Tuning an antibody Fv against a Streptomyces STAS domain-containing protein

The target is a STAS domain-containing protein from Streptomyces: MDATKPIVLVIAGHLTPAEVPRFYEELYERLYGELAALPDDFGAAEVICEVGGLVRPNLAAVEVLARLRLDARRRGCRVRLRGAARELRLLLDLVGLGDMAL

The starting Fv, numbered sequentially along each chain: VH: QVQLQQSGPRLVRPSQTLSLTCAISGDSVSNSRVAWSWIRQSPSRGLEWLGRTYYLSEWYNDYAVSVKSRITVNPDTSRNQFTLQLNSVTPEDTALYYCARTHLFPGDGDGAFDYWGQGTLVTVSS VL: QSALTQPASVSGSPGQSITISCTGTSSIFREDQLVSWYQQHPDKAPKVLLYETSKRPSGVSSRFSGSKSGNTASLTISGLQAEDQADYHCSSEVNFKHFVFGGGTKLTVL

All effects on binding are estimated from modeled structures, and none has been tested by experiment.

What do heavy L104I, heavy D110E and light L34D do together? Heavy L104 rests on target Y32, heavy D110 pairs with target R75, and light L34 lies against target R74.

Result: predicted binding is essentially unchanged, so the starting Fv remains the working design. Heavy E110 adds a hydrogen bond to target Y28 and light D34 pairs with target R74, but losses elsewhere may offset them.

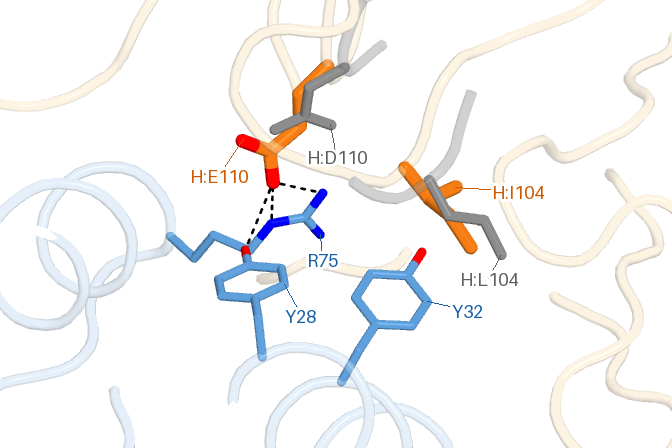
Heavy L104I and D110E near target Y28, Y32 and R75, with old side chains gray, new ones orange and target residues blue. Only one of the repeated predictions is pictured each time, with dashes for its possible hydrogen bonds; the discussion ignores those that don't recur across predictions.

What about light R30Q and L34E? Light R30 hydrogen-bonds to the backbone of target R73 and R74, while light L34 contacts that same R74.

Result: a large predicted loss. The variant cannot be placed reliably on the target, so contacts offer no explanation.

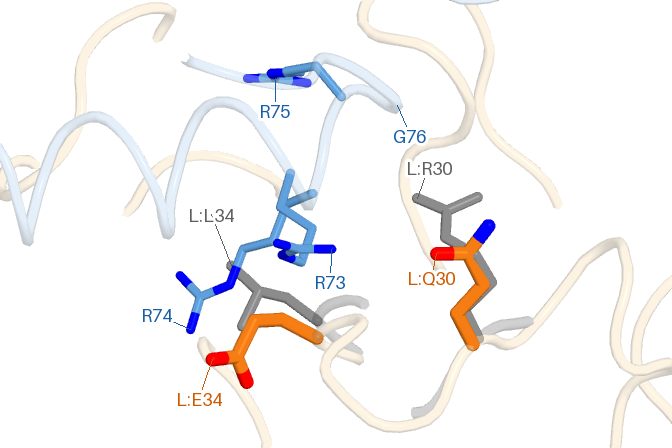
Light R30Q and L34E, overlaid on the earlier pose beside target R73 to G76.

How do heavy Y60N and light F96Y fare? Heavy Y60 covers target A36 and A37, and light F96 sits among target Y32, L35, F42 and R75.

Result: the pair is computed to be unfavorable. Heavy N60 only grazes target A36, while light Y96 leaves target Y32 and bonds to the target P39 backbone. Reduced nonpolar packing on the helix is a plausible cause.

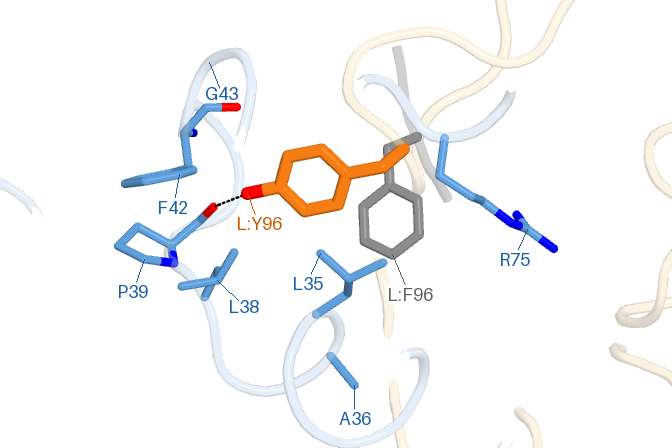
Light F96Y among target L35, L38, P39, F42 and R75.

What happens with heavy R52L, L56G and F105G? All three original residues touch target Y32, and heavy F105 also meets target Y28 and E29.

Result: the predicted loss is large, with no dependable binding position. Stripping several partners from target Y32 at once may be responsible.

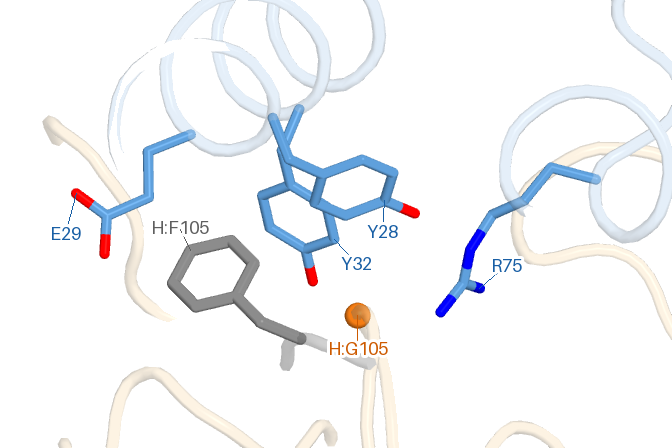
Heavy F105G with target Y28, E29, Y32 and R75.

And heavy R52M with light L34G? The arginine hydrogen-bonds to target Y32, and the leucine leans on target R74.

Result: this trial is computed to be strongly unfavorable, and the complex is uncertain. Methionine cannot replace arginine's hydrogen bond and glycine has no side chain to pack, so either could contribute.

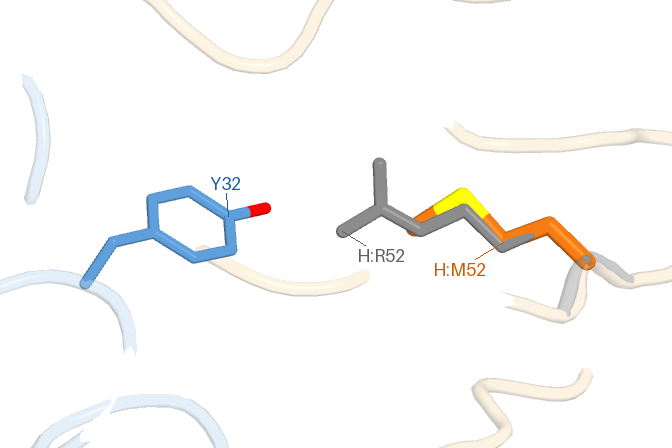
Heavy R52M, superimposed on the earlier pose near target Y32.

What follows from heavy Y60F, heavy F105R and light N95S? Heavy Y60 covers target A36 and A37, heavy F105 contacts target Y28, E29 and Y32, and light N95 has no consistent partner.

Result: a predicted gain, and all three mutations enter the working design. Heavy F60 keeps both alanine contacts, light S95 brushes target R74, and heavy R105 takes over a salt bridge to target E29 from heavy R33. Light K97 also pairs with target D40. Positive charge probably suits the acidic patch around target E29, though no mutation is isolated here.

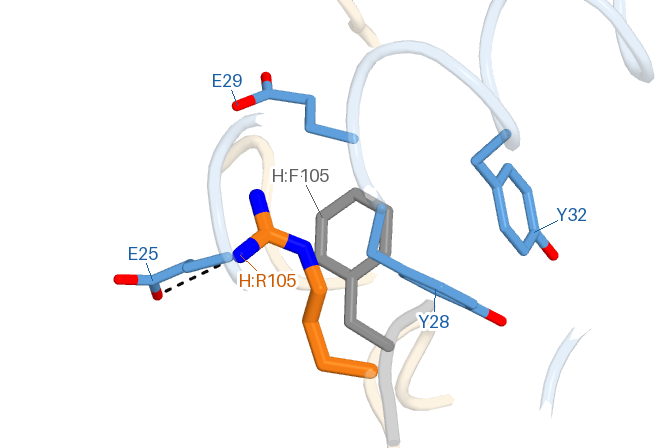
Heavy F105R beside target E25, Y28, E29 and Y32.

What is the effect of heavy L56I with light S95Q and F96D? Heavy L56 touches target Y32, light S95 skims target R74, and light F96 nestles against target Y32, L35 and A36.

Result: a large predicted loss, without a trustworthy placement. The likeliest suspect is aspartate, whose charge is costly to bury against nonpolar side chains.

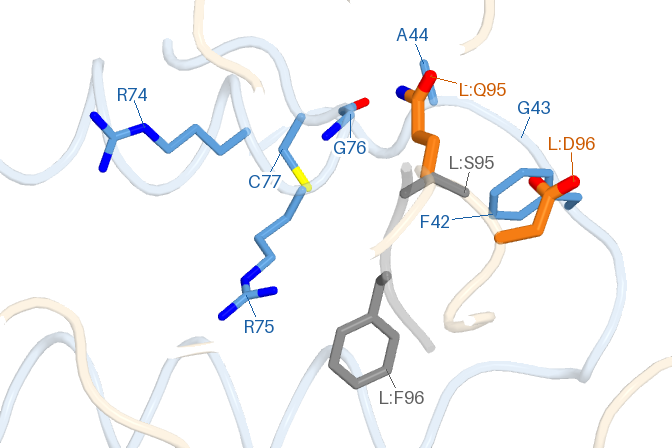
Light F96D and S95Q, overlaid on the earlier pose near target F42, R74 and R75.

Where do heavy F60Y and D110T lead? The phenylalanine lies over target A36 and A37, and the aspartate forms a salt bridge with target R75.

Result: the pair is computed to be about neutral and is not kept. Heavy Y60 retains target A36, and heavy T110 touches target R75 without pairing charges. New contacts with target D40 and D41 may compensate.

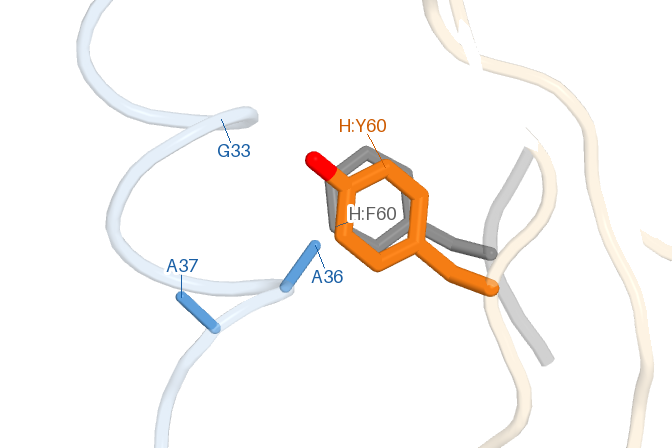
Heavy F60Y beside target G33, A36 and A37.

How about heavy F60M and light D32G? Heavy F60 spans target A36 and A37, while light D32 pairs with target R73 and makes a backbone hydrogen bond with target R74.

Result: there is a predicted loss. Heavy M60 misses target A37, and light G32 keeps only the backbone bond, although light E31 picks up target R73. Either the missing ring or the missing aspartate could matter.

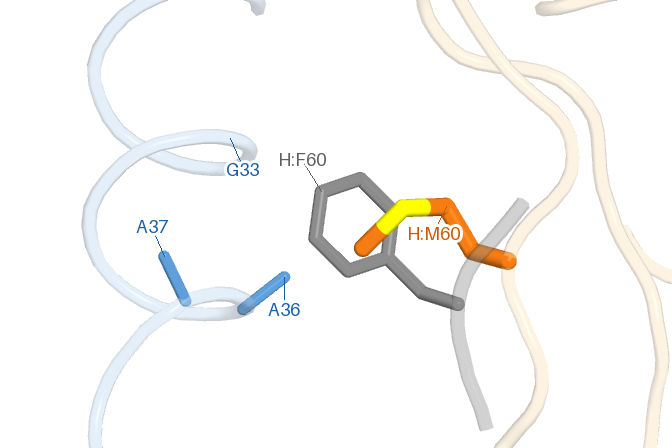
Heavy M60 in place of F60, near target G33, A36 and A37.

What do heavy P106S and light H98M bring? The proline sits against target Y28 and D71, and the histidine makes no lasting contact.

Result: they are computed to be strongly unfavorable. Heavy S106 hydrogen-bonds to target D71 and R74 but leaves target Y28. Proline's packing and rigidity may outweigh those bonds, though light H98M could act indirectly.

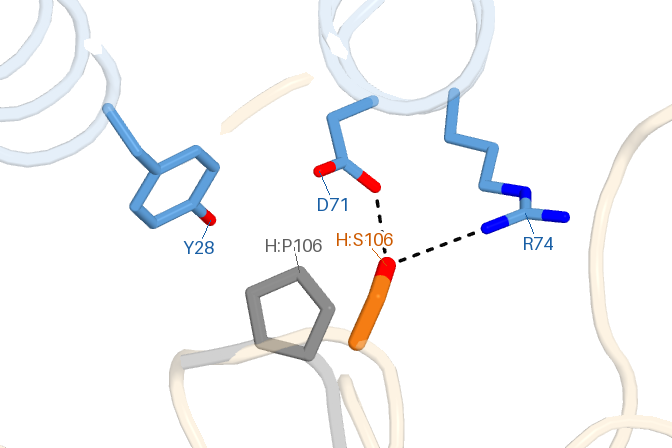
Heavy P106S with target Y28, D71 and R74.

What if heavy L104I is paired with light S95G? The leucine rests on target Y32, and the serine just reaches target R74.

Result: the pair is computed to be favorable and joins the working design. Heavy I104 holds the same contact, while light G95 gains a backbone hydrogen bond with target R75. Glycine's flexibility may permit that bond, though isoleucine could share the credit.

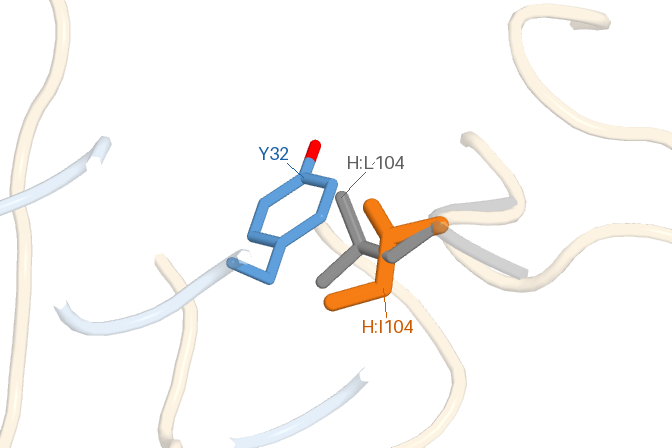
Heavy L104I against target Y32.

How does the design respond to heavy R33N and R105K? Both arginines now form salt bridges with target E25, and heavy R105 also reaches target E29.

Result: a large predicted loss follows. Heavy K105 keeps target E29, but heavy N33 has no stable contact, and two light-chain backbone bonds disappear. Losing both bridges to target E25 probably contributes.

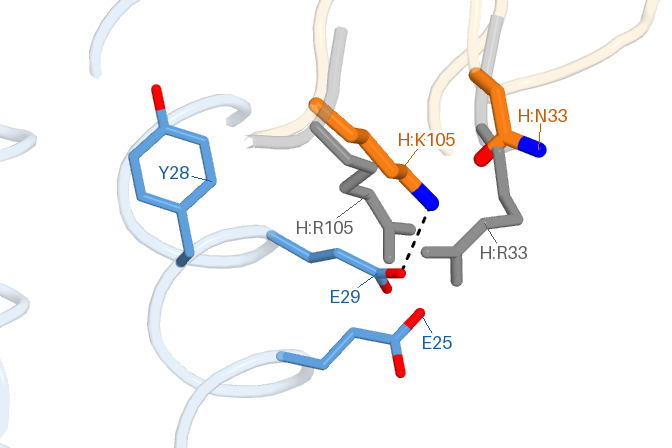
Heavy R105K and R33N near target E25, Y28 and E29.

What comes of heavy E58Q and D110E? Heavy E58 has no regular partner, and heavy D110 pairs with target R75.

Result: a predicted gain carries both into the working design. Heavy E110 keeps the salt bridge, presses against target Y28 and R75, and hydrogen-bonds to that tyrosine. Light Q33 also bonds to the target R74 backbone. Glutamate's extra reach plausibly helps, but it also appears in the neutral first trial, so context may matter, including heavy Q58 despite its lack of contacts.

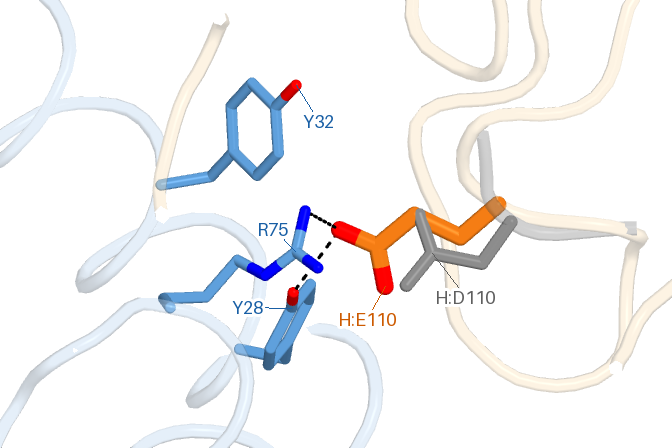
Heavy D110E with target Y28, Y32 and R75.

What about heavy D108S and light L34D? Heavy D108 makes no persistent contact, while light L34 lies along target R74.

Result: this combination is computed to be unfavorable. Light D34 hardly reaches target R74, and three light-chain hydrogen bonds with target R74 and R75 vanish. Leucine may support this network better than a short acid does.

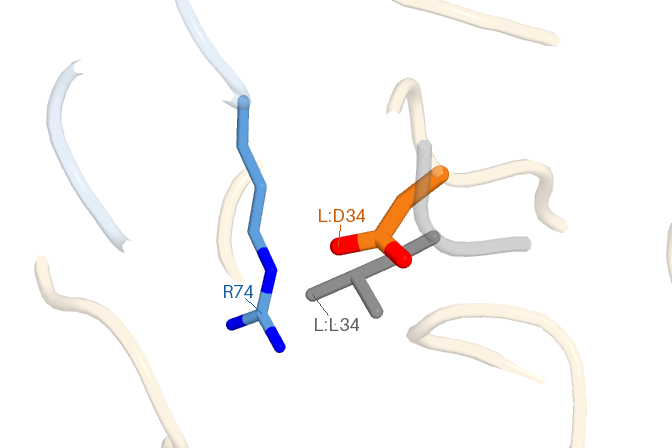
Light L34D next to target R74.

How do heavy F60Y, heavy P106Y and light R30F perform? Heavy F60 covers target A36 and A37, heavy P106 meets target Y28 and D71, and light R30 bonds to the target R73 backbone.

Result: the predicted loss is large. The Fv shifts, bringing heavy Y106 onto target R74 and light F30 onto target G76, while heavy E110 loses target Y28. Since heavy Y60 is tolerated earlier, the other two mutations are likelier causes.

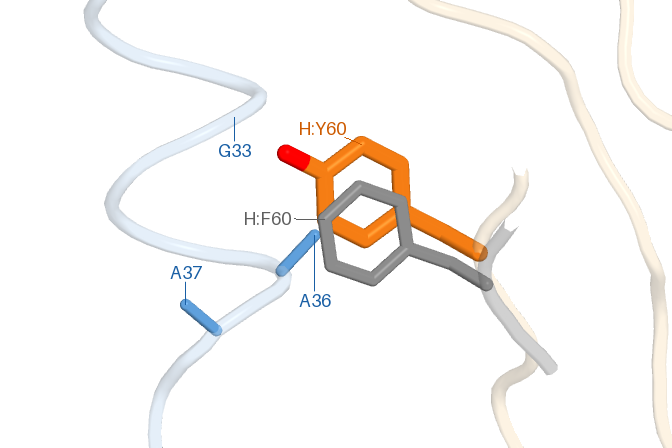
Heavy F60Y near target G33, A36 and A37.

What happens with heavy Y54D, R105A and E110Y? The tyrosine contacts target Y32 and A36, the arginine pairs with target E29, and the glutamate engages target Y28 and R75.

Result: the trio is computed to be strongly unfavorable, and no reliable complex emerges. Removing two salt bridges and an aromatic contact together probably costs too much.

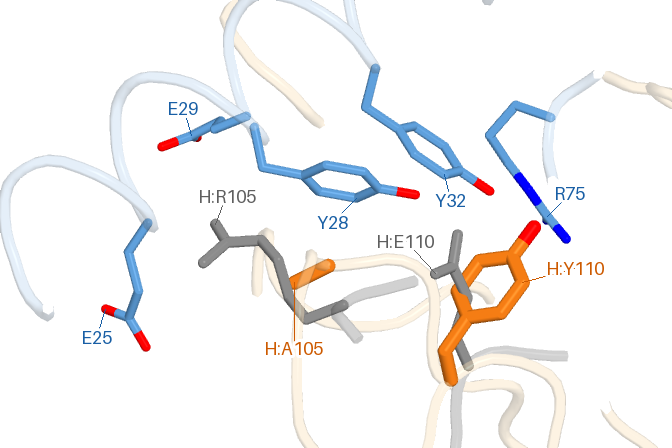
Heavy E110Y and R105A, overlaid on the earlier pose near target Y28, E29 and R75.

The best design carries heavy E58Q, Y60F, L104I, F105R and D110E plus light N95G, for a large predicted gain over the start: VH: QVQLQQSGPRLVRPSQTLSLTCAISGDSVSNSRVAWSWIRQSPSRGLEWLGRTYYLSQWFNDYAVSVKSRITVNPDTSRNQFTLQLNSVTPEDTALYYCARTHIRPGDGEGAFDYWGQGTLVTVSS VL: QSALTQPASVSGSPGQSITISCTGTSSIFREDQLVSWYQQHPDKAPKVLLYETSKRPSGVSSRFSGSKSGNTASLTISGLQAEDQADYHCSSEVGFKHFVFGGGTKLTVL

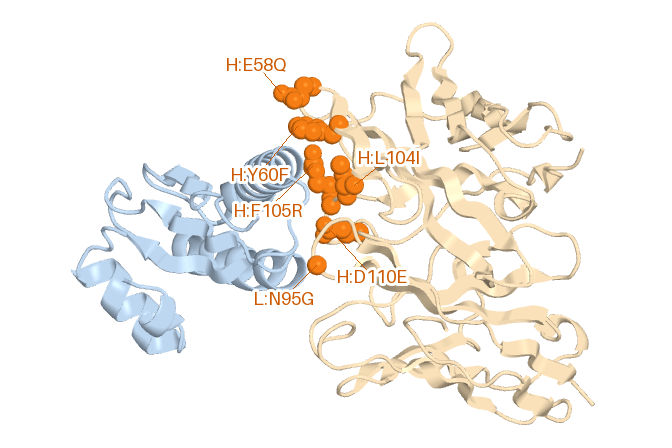
The final complex, with the target pale blue, the binder pale orange and side chains that differ from the start as orange spheres.

For this target, the predictions favor nonpolar packing flanked by matched charges. The helical surface at target Y32, L35, A36 and A37 suits aromatic rings at heavy 54, heavy 60 and light 96, aliphatic side chains at heavy 56 and 104, and a hydrogen bond from heavy R52. Target E25 and E29 suit arginines at heavy 33 and 105, while target D40 pairs with heavy K68 and light K97.

Around target Y28 and R73 to R75, the models prefer heavy P106, acids at heavy 110, light 32 and light 93, packing from light L34, and hydrogen bonds involving the backbone at light R30, Q33 and G95. They disfavor combinations that strip partners from target Y32 or E25, put charge at light 96, or replace heavy P106. Because every trial combines mutations, each of these single-position preferences remains an inference.